The target, a PemK/MazF family toxin from a Leptospira type II toxin-antitoxin system: MIKGDIGLFELPRQGGHEQEGMRPAIIVSYQNNCNHNMLMVIPITSNLTATRYPNTIELIPSTENGLTKPSIALIFQLRSISKNRFKKHLGKLSLQDLNYINLNMKALLQI

The starting design, a 71-residue minibinder: MTPAGRRILRAFGRLLKEGLEAFQGGRVIRMTEAERRRVRRLVRYAKREAPDVPNVRAAVNLAEWILANAQ

The site centered on the target's last helix and tail, N102 to I111, and nearby strands and loops. The binder's first helix set L20 against target M105, K106, L109 and I111, and F23 against V28, S29 and M40. Its third helix reached target L108, M40 and L78 through S80. All structures and binding effects described here were computed, not measured at the bench.

The first variant combined L9D in the first helix with P54F in the third, and ranked far lower than the start. Binder L9 had rested on target Q110, while P54 had grazed F76 and L108. The variant could not be placed reliably on the target, so neither the new charge nor the bulky ring could be singled out.

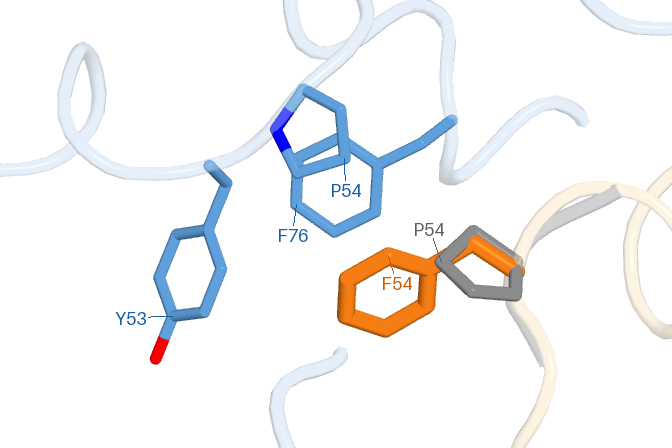
P54F beside target Y53, P54 and F76, with the old side chain gray, the new one orange and target residues blue. Throughout, dashed lines are the polar contacts of just the one model drawn; only those that persist from model to model count as bonds in the text.

Q24L with W65Y lowered predicted affinity. In the first helix, leucine still touched target N102 but could not make glutamine's hydrogen bond to it. In the third, tyrosine kept tryptophan's contacts with target M40 and S80 and added M38 and L39. The lost bond may have outweighed the added packing.

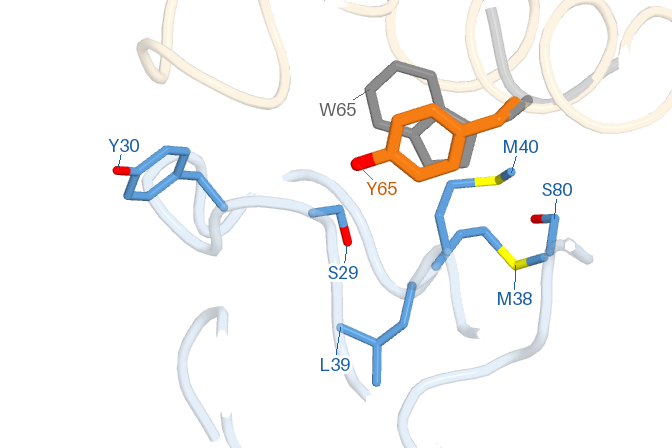
W65Y among target M38, L39, M40 and S80.

Pairing Q24L with V53E also sent computed binding down. Leucine again traded the hydrogen bond to target N102 for packing, while its backbone bonded to K3. Binder position 53, in a loop, had no lasting target contact as either valine or glutamate.

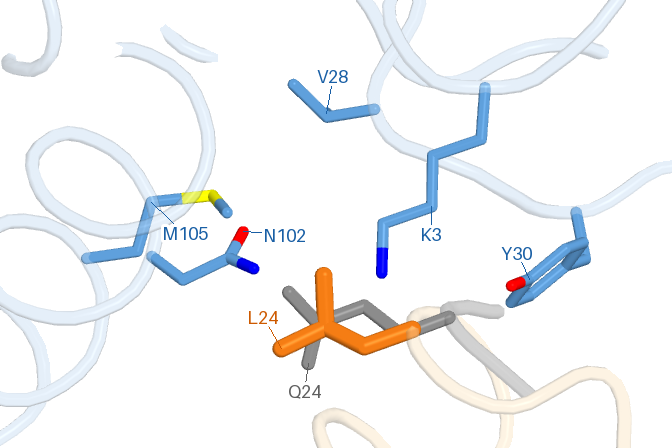
Q24L near target K3, Y30, N102 and M105.

V53E with N55Q was predicted to destabilize the complex. Binder N55, in the third helix, had hydrogen bonded to the backbone of target L108. Glutamine, one carbon longer, kept the packing there but lost the bond, perhaps because its amide no longer lined up. The binder's E53 again made no steady contact.

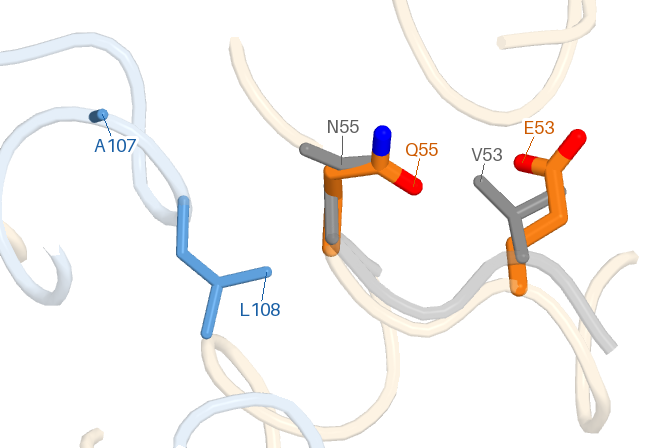
N55Q and V53E with target A107 and L108.

Two first-helix methionines, L9M and Q24M, ranked lower than the start. Binder M9 reached target L109 as well as Q110, but M24 lay against N102 without glutamine's hydrogen bond, and binder N55 stopped packing against target L108. Either loss could have mattered.

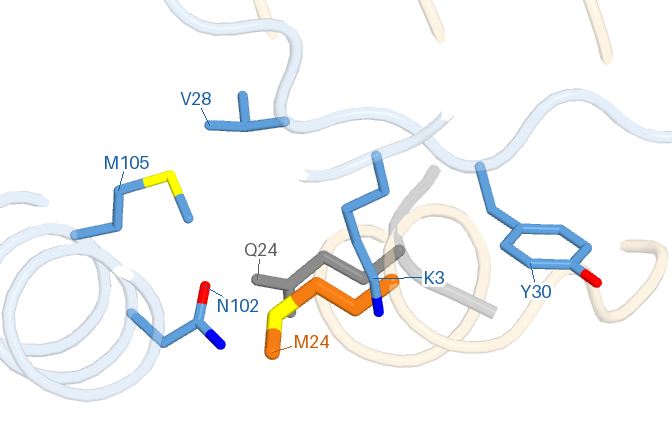
Q24M near target K3, N102 and M105.

Computed binding fell with R57L and N61D, both in the third helix. Leucine gave up arginine's faint contact with target G15 and H17. Aspartate stayed against target R79 but hydrogen bonded to S80 in place of the L78 backbone. Unlike asparagine, a charged aspartate side chain cannot donate a hydrogen bond, which may explain the switch.

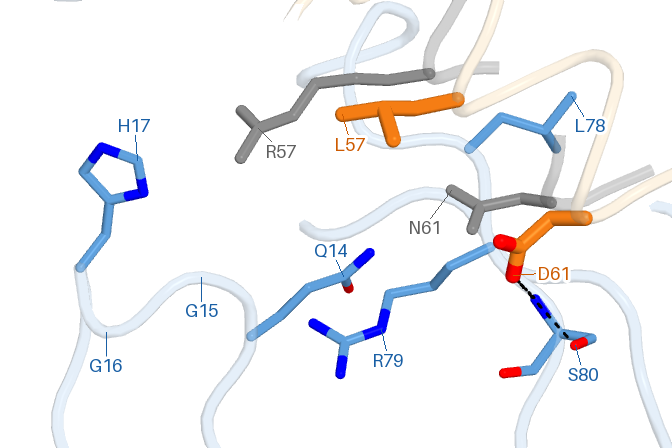
N61D and R57L with target G15, H17, L78, R79 and S80.

L20M with N69L left predicted affinity about the same. Methionine retained the hydrophobic partners of binder L20, target M105, L109 and I111, though not K106. Near the binder's end, L69 still leaned on target H36 without asparagine's hydrogen bond, suggesting that bond was dispensable.

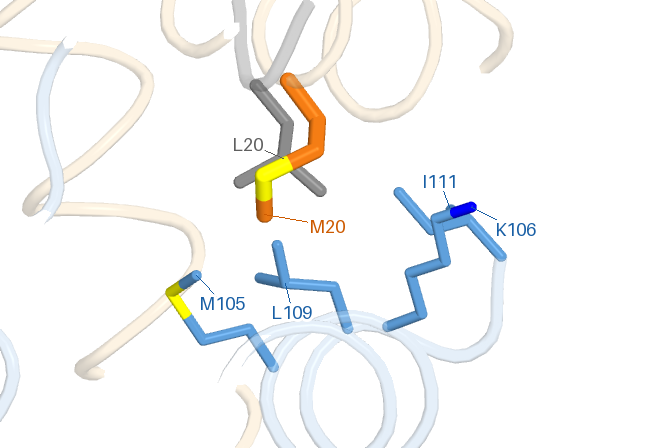
L20M against target M105, K106, L109 and I111.

K17L with N55L ranked far lower, leaving the start as the running best. Binder K17, in the first helix, had lain against target I111, and binder N55 had bonded to the target's L108 backbone. A leucine side chain cannot make that bond, but with no dependable model of this complex, the cause remained uncertain.

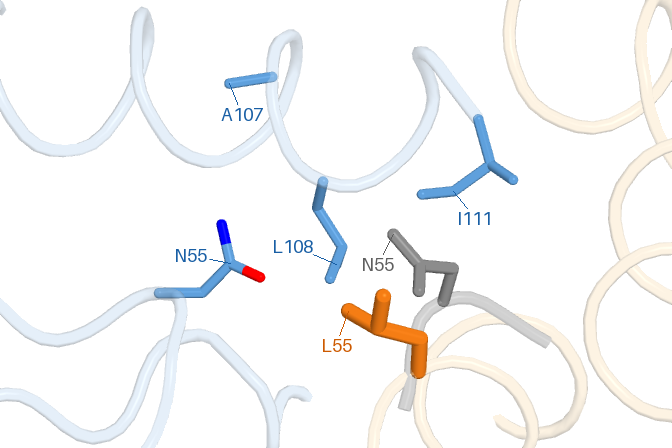
Binder N55L near target N55, A107, L108 and I111.

V39L with N55R was predicted to stabilize the complex and became the running best. Arginine kept asparagine's packing against target L108 and hydrogen bonded to target N55 and the A107 backbone. Its long reach and positive charge plausibly suit the exposed carbonyls at a helix end. Elsewhere, binder Q24 shifted its hydrogen bond to the backbone of target N102. Binder position 39, in the second helix, stayed off the interface, though an indirect contribution was possible.

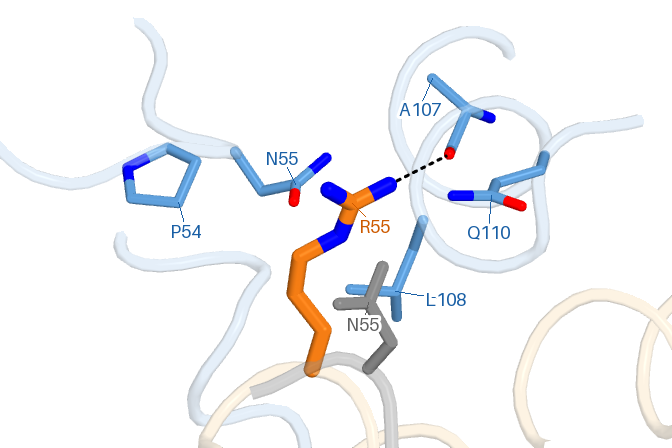
Binder N55R near target N55, A107, L108 and Q110.

Adding A4E and L15F to this design drove computed binding sharply down. Neither first-helix position held a target contact before or after, yet binder R55 lost its bonds to target N55 and A107. The replacements may have shifted how the helices sat, but local contacts offered no explanation.

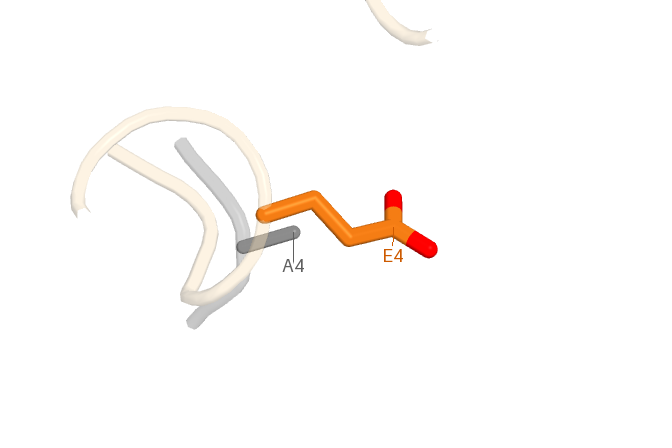
A4E, with no target residue close enough to draw.

G19P with Q24L raised predicted affinity, and both were carried forward. Binder L24 kept the backbone hydrogen bonds to target K3 and Y30 and extended its packing from N102 to M105 and K106, while binder E21 gained a salt bridge to K106. Position 19 made no steady target contact as glycine or proline.

Q24L had appeared earlier in lower-ranking variants, so context seemed to matter. Rigid proline may have reshaped the first helix, or the replacements already in place may have made glutamine easier to give up. No variant separated these possibilities.

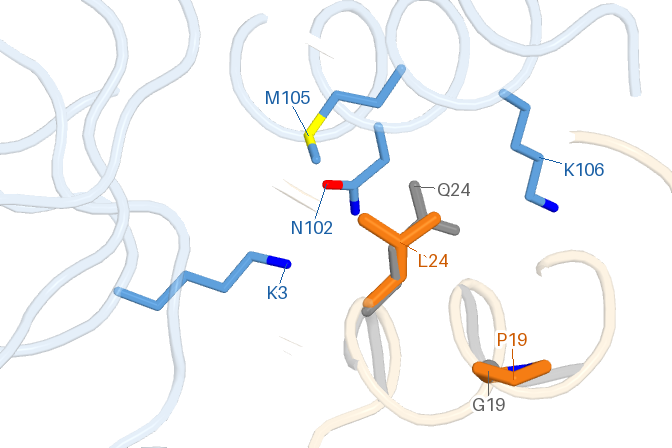
Q24L and G19P with target K3, N102, M105 and K106.

V53D with W65Y ranked level with the new running best and was not kept. Tyrosine retained tryptophan's contacts with target S29 and M40, added M38 and L39, and hydrogen bonded to N33, while binder position 53 stayed clear of the target. Binder R55 exchanged its hydrogen bonds for packing, so gains and losses may have canceled.

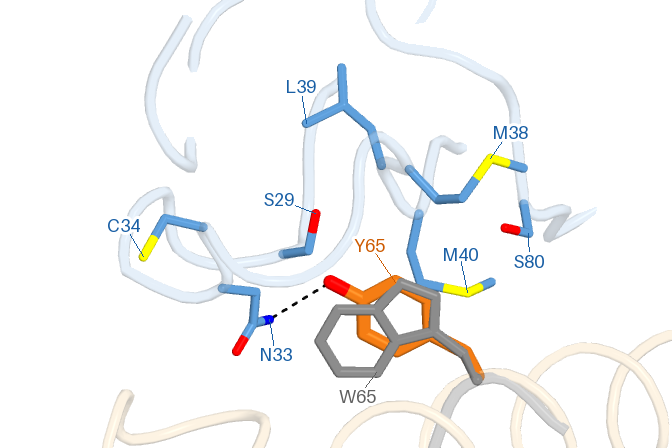
W65Y among target S29, N33, M38, L39 and M40.

Predicted affinity was much lower with L9R and L24F. Arginine stayed on target Q110 and added bonds to the A107 and L108 backbones. Phenylalanine packed against the same residues as binder L24 but lost the backbone bonds to target K3 and Y30. Neighboring contacts also rearranged, as though one or both larger side chains had displaced the first helix.

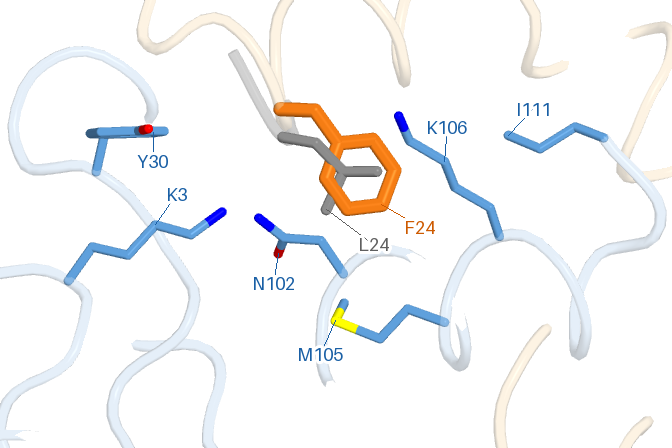
L24F near target K3, Y30, N102, M105 and K106.

F12N with A59I was predicted to destabilize the complex greatly. In the first helix, asparagine lost phenylalanine's light touch on target L109. In the third, isoleucine pressed against target L108, which alanine had only brushed, and binder R55 lost its bond to target N55. Removing a hydrophobic ring and adding branched bulk may have disturbed the binder's own packing.

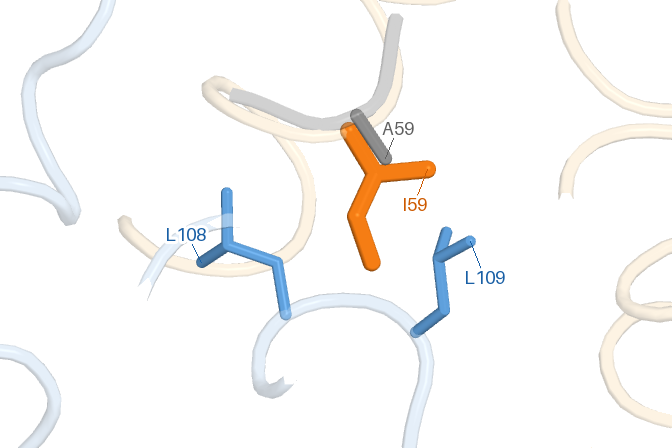
A59I beside target L108 and L109.

With K17A and A22D, computed binding held roughly steady, and the running best stood. Alanine scarcely reached target I111, where lysine had packed, suggesting that this contact counted for little. Binder position 22, also in the first helix, had no lasting contact in either form.

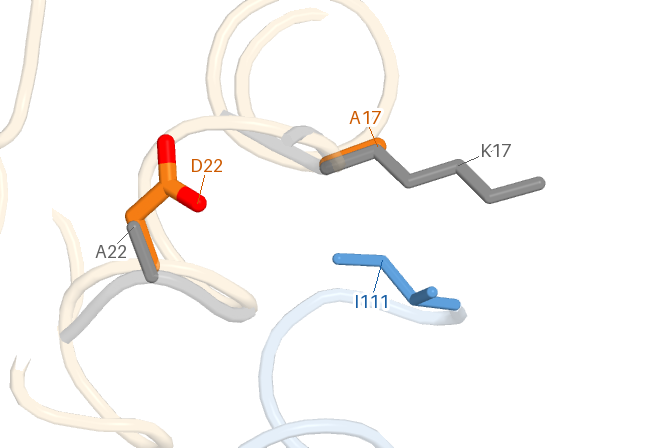
K17A and A22D with target I111.

R14A with E33R ranked about the same and was not adopted. These positions, in the binder's first and second helices, lay off the interface before and after, which may be why their charge changes were tolerated.

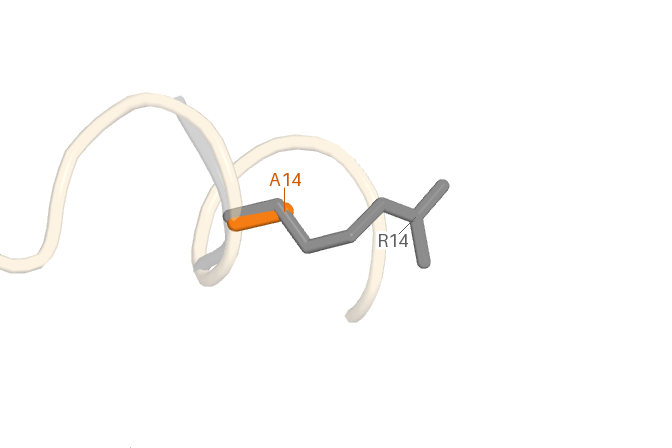
R14A, with no target residue near enough to show.

The best design overall carried G19P, Q24L, V39L and N55R, and ranked far higher than the start: MTPAGRRILRAFGRLLKEPLEAFLGGRVIRMTEAERRRLRRLVRYAKREAPDVPRVRAAVNLAEWILANAQ

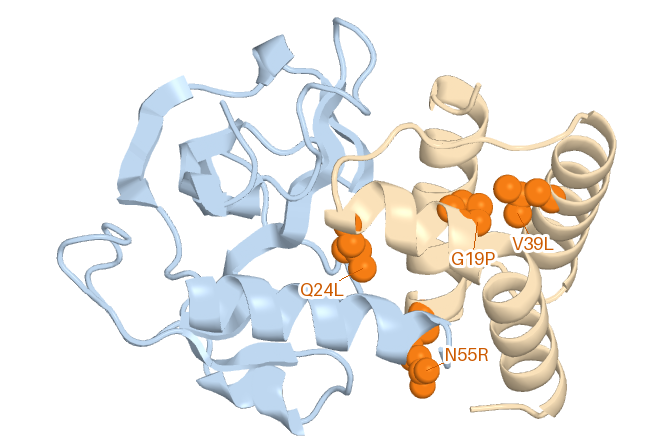
The final complex, with the target pale blue, the binder pale orange and side chains that differ from the start as orange spheres.

The predictions favored a hydrophobic face on the binder's first helix: L9, L16, L20 and L24 along the target's last helix and tail, and aromatic F23 against target V28, M40 and M105, with acidic E21 alongside to pair with target K106. On the third helix, they favored arginine at 55 to reach the target backbone at A107 and L108, asparagine at 61 for the L78 backbone, and an aromatic ring at 65 over M40.

Because replacements came in pairs, the warnings are tentative. The predictions favored avoiding charge at binder positions 4, 9 and 61, a polar residue at 12, a purely hydrophobic one at 55, and extra bulk at 15, 54 and 59. At 24, they preferred leucine only alongside the other retained replacements, and disfavored the variant with a larger ring there.